Researcher: How does a small protein grip a surface that mixes greasy helical side chains with charges of both signs and the polar backbone of a strand? That is the problem at this site on a PaaI family thioesterase from Sphingomonadaceae.

The target is: MIVRLDPDGRARTRMFPERRHTNLADNLHGGTILSLIDVSLFSCSRMFGLIEAGTSVTLDLSVQFLGAGKADQPLDAVAELLKETRRLLFLRGLVEQDGEAIAAYSGTIRKPTAR

The starting 77-residue minibinder is: GREYLVRVERDGDDYDVYVYEEGADRPLPPSEIERVRVEENGRFVDVVVRLRNGDVVDAFAVIHPFFNDVVVRREVQ

Computed backbone of the complex, before any changes:
Amino acid sequence: MIVRLDPDGRARTRMFPERRHTNLADNLHGGTILSLIDVSLFSCSRMFGLIEAGTSVTLDLSVQFLGAGKADQPLDAVAELLKETRRLLFLRGLVEQDGEAIAAYSGTIRKPTAR
Amino acid sequence: GREYLVRVERDGDDYDVYVYEEGADRPLPPSEIERVRVEENGRFVDVVVRLRNGDVVDAFAVIHPFFNDVVVRREVQ
């Protein structure tokens, strides 16, 4: 998968789904989408320079499944920072494929403990 | 400056690191790599590659059980 910053400042995490990521109807399994979202929270935080090192954890994740994803096309999670506190990052994003919204999400990460 | 793509693949207990020049479909050969440092750090794998041409490429990957690799595009001066 590929991680980059978009020109508008959002962080984009791209994966390349394969047939093993699909259900019997050839749609991407919800677990695949959730896994990409989980990765995107941390890749986004790292790309924004909000987490440099140490252990961080996902405290909360809310997901709305909006549409079916397909194999054999890139699948993107595009995330942005909503708020940073001393201990927490509040993030939101959209999972997109070929111009279509696949899922919307929001999540909270606890930053590593300072030493 | 030059752009590099760093691909980090998990292989058992180790990581394989591949460095690509911008637009290349094949990684740099081992003869162009001077040193690779890989370090796990929480949810991340930090990677620093020193190329024999003097470039230093700094990249990361996110550790996740469902994905074998993470690729980060990096630009160096």
């Amino acid at each position: 998968m590929i991680v980059r910053l978009d020109p508008d400042g959002r962080a984009r995490t791209r994966m390349f789904p394969e047939r093993r990521h699909t259900n019997l109807a050839d749609n991407l399994h919800g677990g695949t989408i959730l896994s990409l979202i989980d990765v995107s929270l941390f890749s986004c935080s790292r790309m924004f320079g909000l987490i440099e090192a140490g252990t961080s954890v996902t405290l909360d994740l809310s997901v709305q499944f909006l549409g079916a994803g397909k194999a054999d096309q890139p699948l993107d999670a595009v995330a942005e920072l909503l708020k940073e506190t001393r201990r927490l990052l509040f993030l939101r994003g959209l999972v997109e494929q070929d111009g279509e919204a696949i899922a919307a999400y929001s999540g909270t990460i606890r930053k590593p403990t300072a030493r | 400056g030059r752009e590099y793509l760093v691909r980090v693949e998990r292989d058992g207990d180790d990581y394989d690191v591949y460095v690509y020049e911008e637009g290349a479909d094949r990684p740099l050969p081992p003869s162009e790599i001077e040193r690779v440092r890989v370090e796990e750090n929480g949810r991340f794998v930090d990677v620093v590659v020193r190329l024999r041409n003097g470039d230093v490429v700094d990249a990361f990957a996110v550790i996740h059980p469902f994905f074998n690799d993470v690729v980060v595009r990096r630009e160096v001066q």

Modeller: All structures and binding changes here are computed, with no measurement to confirm them. Each variant is compared with the reference, the best design so far, and its mutations carry forward only if it becomes the new reference.

Researcher: What comes of changing the binder's asparagine 41 to arginine and aspartate 46 to histidine, on strands 3 and 4?

Modeller: Predicted binding is much weaker. In the reference, Asn41 rests against target Ala53 and binder Asp46 forms a salt bridge with target Arg46, whereas the variant cannot be placed reliably. Losing that charge pair is a plausible cause, though the two mutations are not separated.

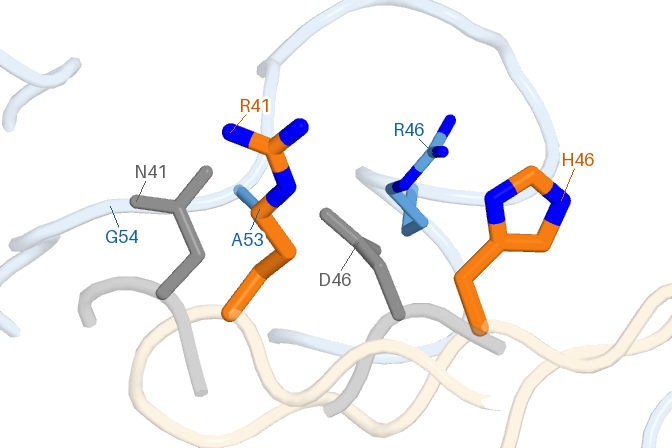
Asparagine 41 to arginine and aspartate 46 to histidine, with old side chains gray, new ones orange, and target Arg46, Ala53 and Gly54 blue. Dashes in these pictures mark polar contacts in a single prediction; the text counts only contacts that most of the models share.

Researcher: And arginine 73 to lysine, on strand 6?

Modeller: The score is essentially unchanged. Either residue only grazes target Val3, and the positive charge is preserved.

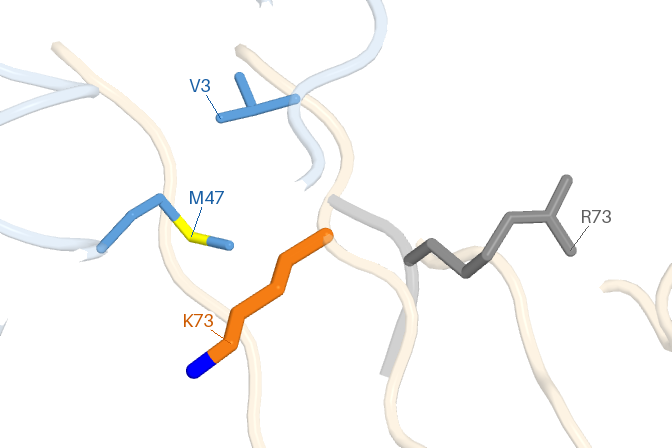
Arginine 73 to lysine, with target Val3 and Met47.

Researcher: What about histidine 64 to leucine with phenylalanine 67 to threonine, in the loop before that strand?

Modeller: This variant is inferior by the score. His64 had a hydrogen bond to target Asp38, while Phe67 nestled among target Met1, Met15, Ser35, Leu36 and Val39. With both replaced, no dependable binding mode emerges, and either loss could be responsible.

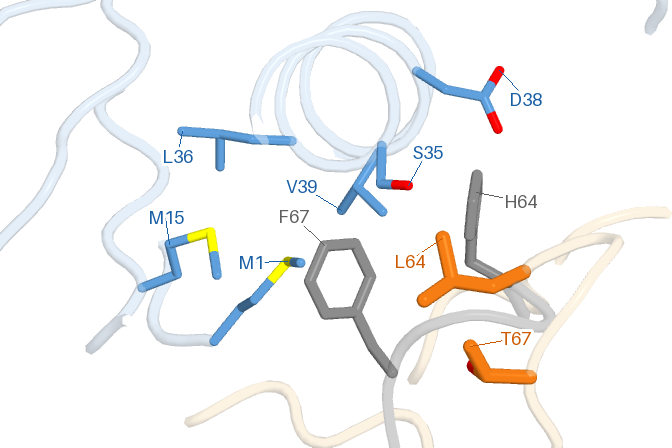
Histidine 64 to leucine and phenylalanine 67 to threonine, with target Met1, Met15, Asp38 and Val39.

Researcher: How does phenylalanine 66 to aspartate fare in the same loop?

Modeller: Expected affinity stays about level. Aspartate keeps the ring's contact with target Ser35 and adds a hydrogen bond to it, while binder Asp69 gains bonds to the backbone of target Met1. These may only repay the cost of drawing a charge out of water.

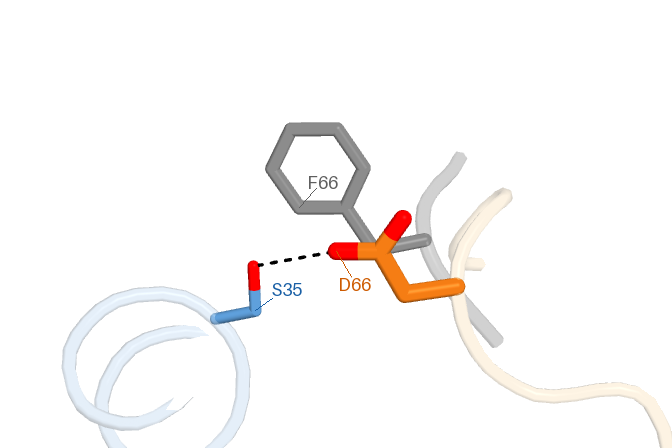
Phenylalanine 66 to aspartate, beside target Ser35.

Researcher: And phenylalanine 60 to aspartate, on strand 5?

Modeller: That is expected to reduce affinity sharply. The ring lay across target Ser43, Arg46 and Met47, and without it the binder's placement is uncertain. A short carboxylate probably cannot cover the methionine and the arginine's hydrocarbon stem.

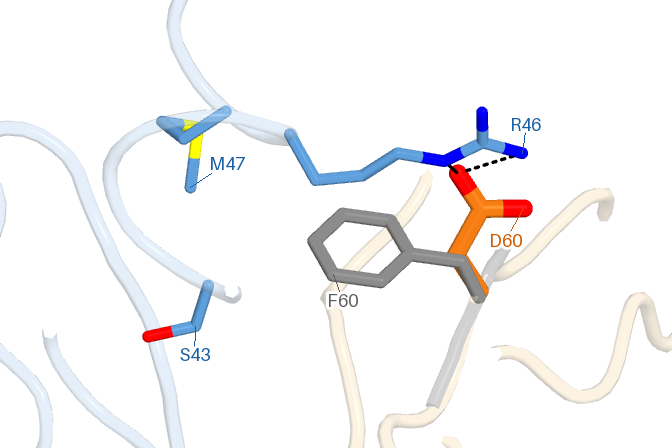
Phenylalanine 60 to aspartate, with target Ser43, Arg46 and Met47.

Researcher: What does phenylalanine 66 to leucine do?

Modeller: It makes little difference to predicted binding. Leucine just brushes target Arg20, Gly31 and Ser35, loosening the Ser35 contact, while binder Phe44 picks up target Ala53. Since aspartate is also tolerated, this ring seems dispensable.

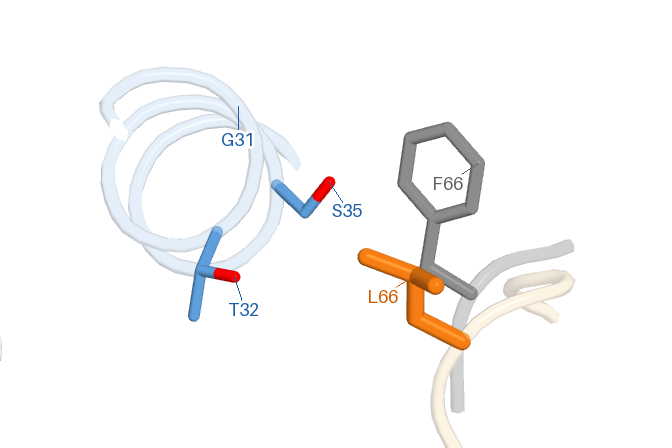
Phenylalanine 66 to leucine, with target Gly31, Thr32 and Ser35.

Researcher: What about valine 70 to glutamine, on strand 6?

Modeller: Predicted binding is stronger, and this becomes the reference. Both residues lean on target Met1, so the new contacts lie nearby: binder Asp69 and Arg73 form backbone hydrogen bonds with target Met1 and Val3, and binder Val72 meets target Met47. Glutamine may let the two strands pair over a longer stretch.

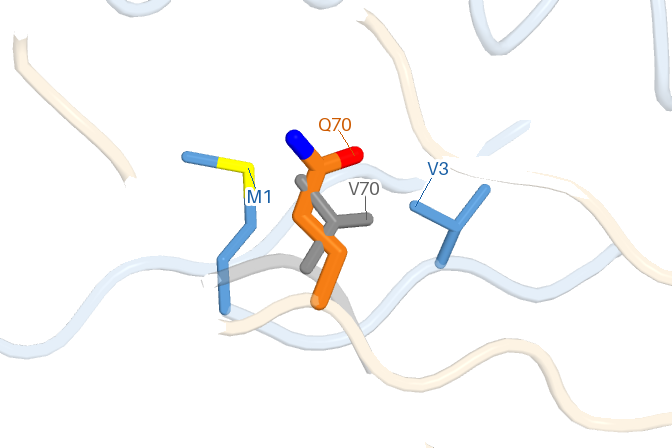
Valine 70 to glutamine, with target Met1 and Val3.

Researcher: How do the loop mutations arginine 43 to glutamate and phenylalanine 67 to leucine fare together?

Modeller: They are expected to reduce affinity. Arg43 had a salt bridge with target Asp38 and lay against target Phe42, but the variant yields no trustworthy arrangement. Glutamate could repel Asp38, and leucine could underfill the space Phe67 occupied.

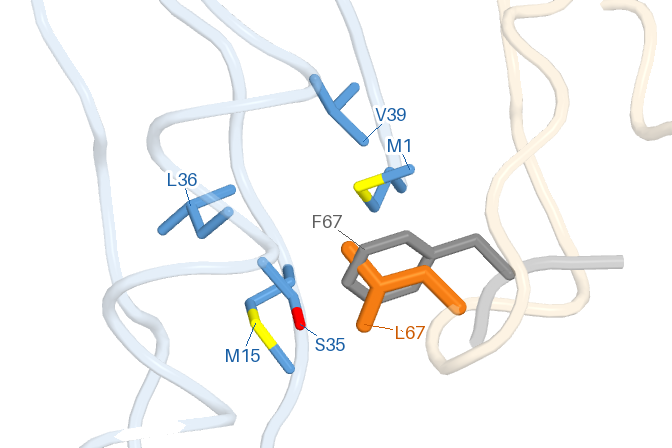
Phenylalanine 67 to leucine, with target Met1, Met15, Leu36 and Val39.

Researcher: And valine 71 to serine, on strand 6?

Modeller: It is superior by the score and is carried forward. Serine, like valine, makes backbone hydrogen bonds with target Met1 and Val3 and touches Ile2, so the contacts do not explain the gain.

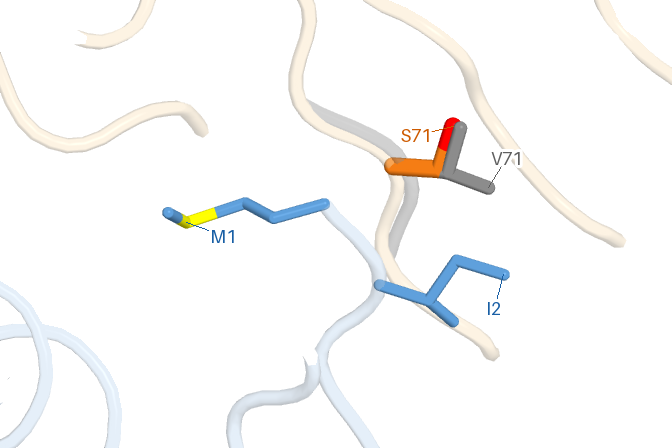
Valine 71 to serine, with target Met1 and Ile2.

Researcher: What happens with phenylalanine 60 to leucine?

Modeller: Predicted binding is far weaker, and the binder has no well-defined position. As both leucine and aspartate fall short, hydrophobicity alone seems insufficient. The patch at target Ser43, Arg46 and Met47 probably suits a broad, flat ring.

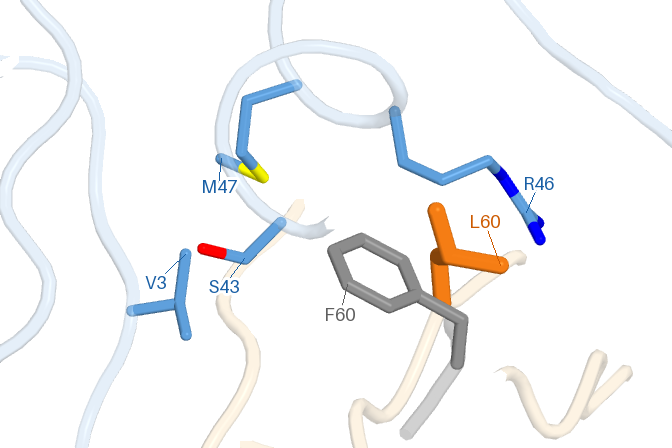
Phenylalanine 60 to leucine, laid onto the earlier design's pose, with target Val3, Ser43, Arg46 and Met47.

Researcher: What about phenylalanine 67 to tyrosine, plus arginine 74 to histidine on strand 6?

Modeller: By the score, that pair is markedly inferior. Tyrosine hydrogen-bonds to the backbone of target Thr32 but gives up Leu36 and Val39, and His74 loses arginine's faint touch on target Met47. Binder Asp69 and Gln70 also lose contacts with target Met1, as does Val72 with Met47. The hydroxyl may pull the ring out of its hydrophobic seat, though His74 could contribute.

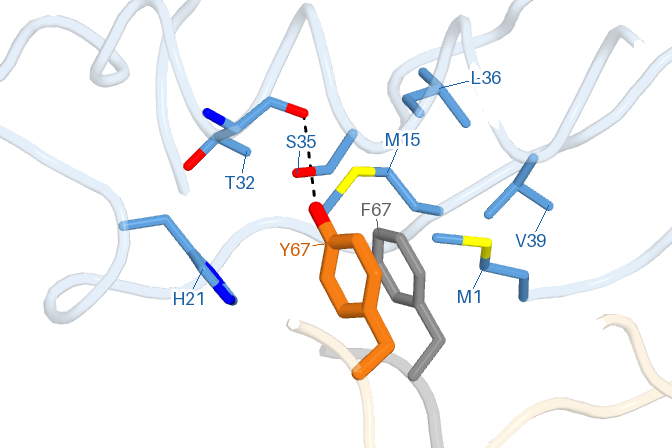
Phenylalanine 67 to tyrosine, with target Met1, Thr32, Leu36 and Val39.

Researcher: And asparagine 68 to proline, in the loop?

Modeller: This is expected to enhance affinity, and it joins the reference. Neither residue holds a steady contact with the target, and binder His64 even loses its packing against target Asp38. The contacts offer no explanation, although proline might stiffen the loop in a useful shape.

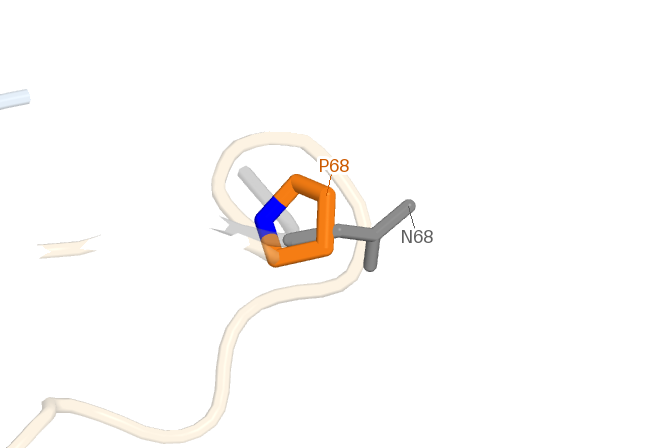
Asparagine 68 to proline, with no target residue near enough to draw.

Researcher: What of asparagine 41 to alanine, with valine 57 to isoleucine on strand 5?

Modeller: Predicted binding is about the same, so neither is kept. Alanine still meets target Ala53, and position 57 has no lasting target contact in either form.

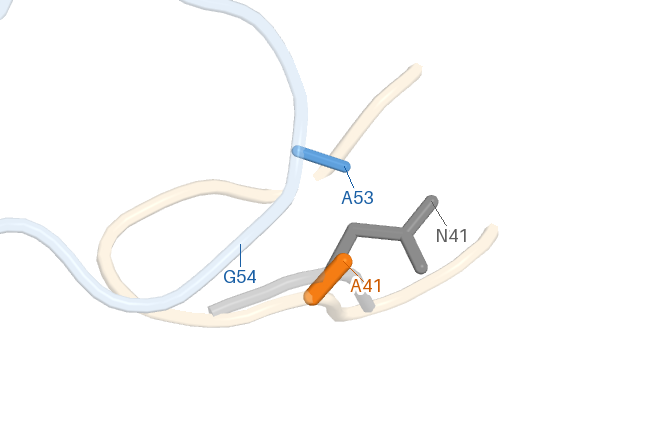
Asparagine 41 to alanine, with target Ala53 and Gly54.

Researcher: How about asparagine 41 to serine, with phenylalanine 44 to leucine on strand 4?

Modeller: The pair gives stronger predicted binding, and both carry forward. Ser41 retains target Ala53 and adds a backbone hydrogen bond with Gly54. Leu44 keeps target Arg46 and Ile51 but trades Phe42 for Glu52 and Ala53. Binder Asp46 bonds to the Ala53 backbone, though it also approaches the like charge of Glu52, and binder His64 loses its hydrogen bond to target Asp38. A closer fit to the target loop may outweigh those costs, but neither mutation can be credited alone.

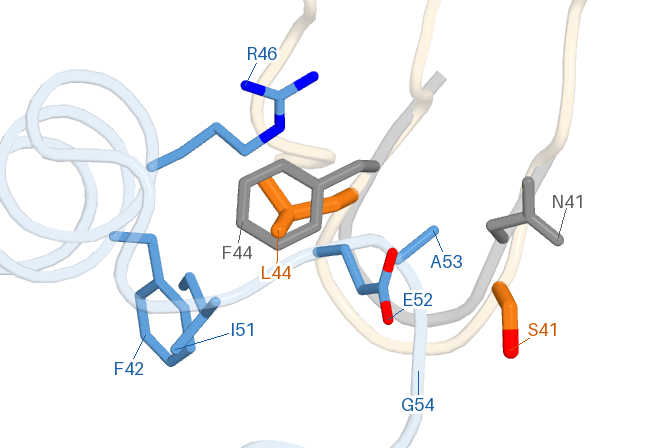
Phenylalanine 44 to leucine and asparagine 41 to serine, with target Phe42, Arg46 and Ile51 through Gly54.

Researcher: What does glutamine 70 to alanine do?

Modeller: It is expected to reduce affinity greatly. Glutamine lies against target Met1, which alanine scarcely reaches. Valine also made that contact, suggesting that this position needs more than a methyl group.

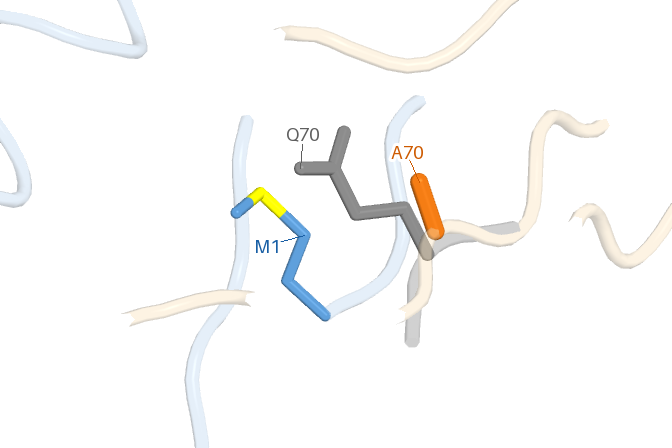
Glutamine 70 to alanine, beside target Met1.

Researcher: And arginine 43 to isoleucine?

Modeller: Predicted binding is weaker. Isoleucine preserves contact with target Phe42 but cannot form the salt bridge to Asp38. Binder Ser41 and His64 gain hydrogen bonds to target Gly54 and Asp38, while binder Asp46 stops packing against target Glu52 and Ala53. The lost charge pair is the likely cause, consistent with the earlier glutamate variant.

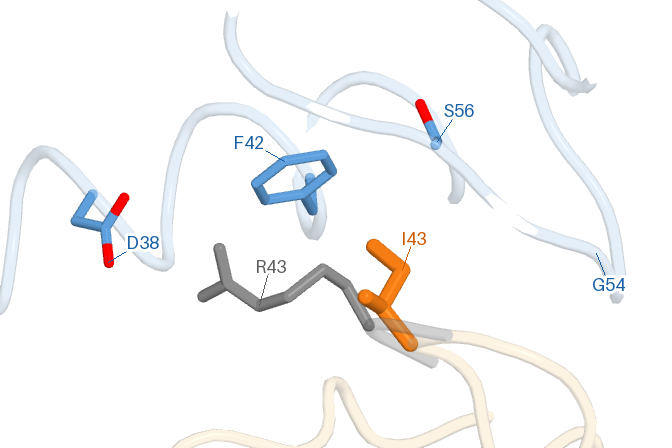
Arginine 43 to isoleucine, with target Asp38, Phe42, Gly54 and Ser56.

Researcher: What about histidine 64 to aspartate with phenylalanine 67 to tyrosine?

Modeller: The variant is far inferior by the score. His64 sat against target Ser35 and Val39, which Phe67 also touched, and now no convincing complex forms in the prediction. Aspartate may be repelled by target Asp38, and tyrosine brings a hydroxyl to a mostly nonpolar site, but their shares are unknown.

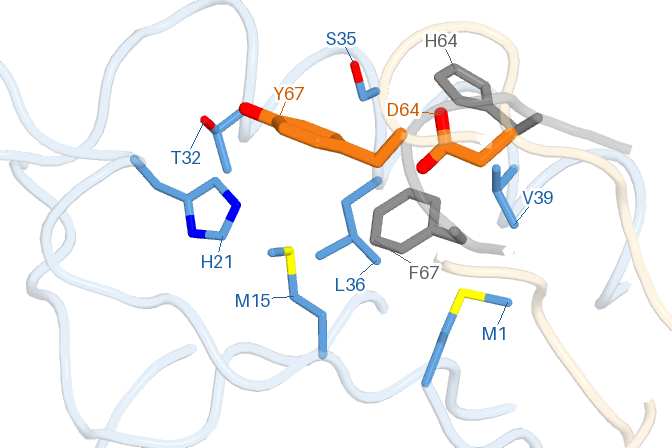
Phenylalanine 67 to tyrosine and histidine 64 to aspartate, laid onto the earlier design's pose, with target Met15, Ser35, Leu36 and Val39.

Researcher: Which design is best overall?

Modeller: It combines asparagine 41 to serine, phenylalanine 44 to leucine, asparagine 68 to proline, valine 70 to glutamine and valine 71 to serine. Its predicted binding is much stronger than the starting design's, and its interface is modelled with confidence.

Its sequence is: GREYLVRVERDGDDYDVYVYEEGADRPLPPSEIERVRVEESGRLVDVVVRLRNGDVVDAFAVIHPFFPDQSVRREVQ

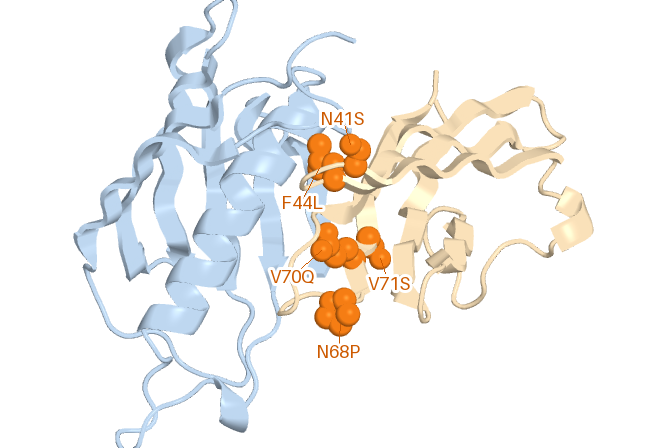
The whole final complex, with the target pale blue, the binder pale orange and side chains that differ from the start as orange spheres.

Researcher: So what does this target want from a binder?

Modeller: The predictions favor two phenylalanines against the target's helical surface: Phe60 over Ser43, Arg46 and Met47, and Phe67 among Met1, Met15, Leu36 and Val39. The case for Phe67 is less direct, because it changes only alongside other mutations. Around them, binder Arg43 pairs with target Asp38, and binder Asp46 and Asp58 with target Arg46.

They also favor backbone pairing of binder residues 69, 71 and 73 with target Met1 and Val3, with glutamine at 70, serine at 71 and proline at 68 just ahead of the strand. Binder Ser41 and Leu44 together suit the target loop from Ile51 to Gly54. Position 66 tolerates quite different side chains, and 73 accepts lysine.

The changes to avoid in the binder are leucine or aspartate at 60, alanine at 70 and loss of the positive charge at 43. On the evidence of paired mutations, replacing Asp46, His64 or Phe67 is also risky, even when Phe67 only gains a hydroxyl.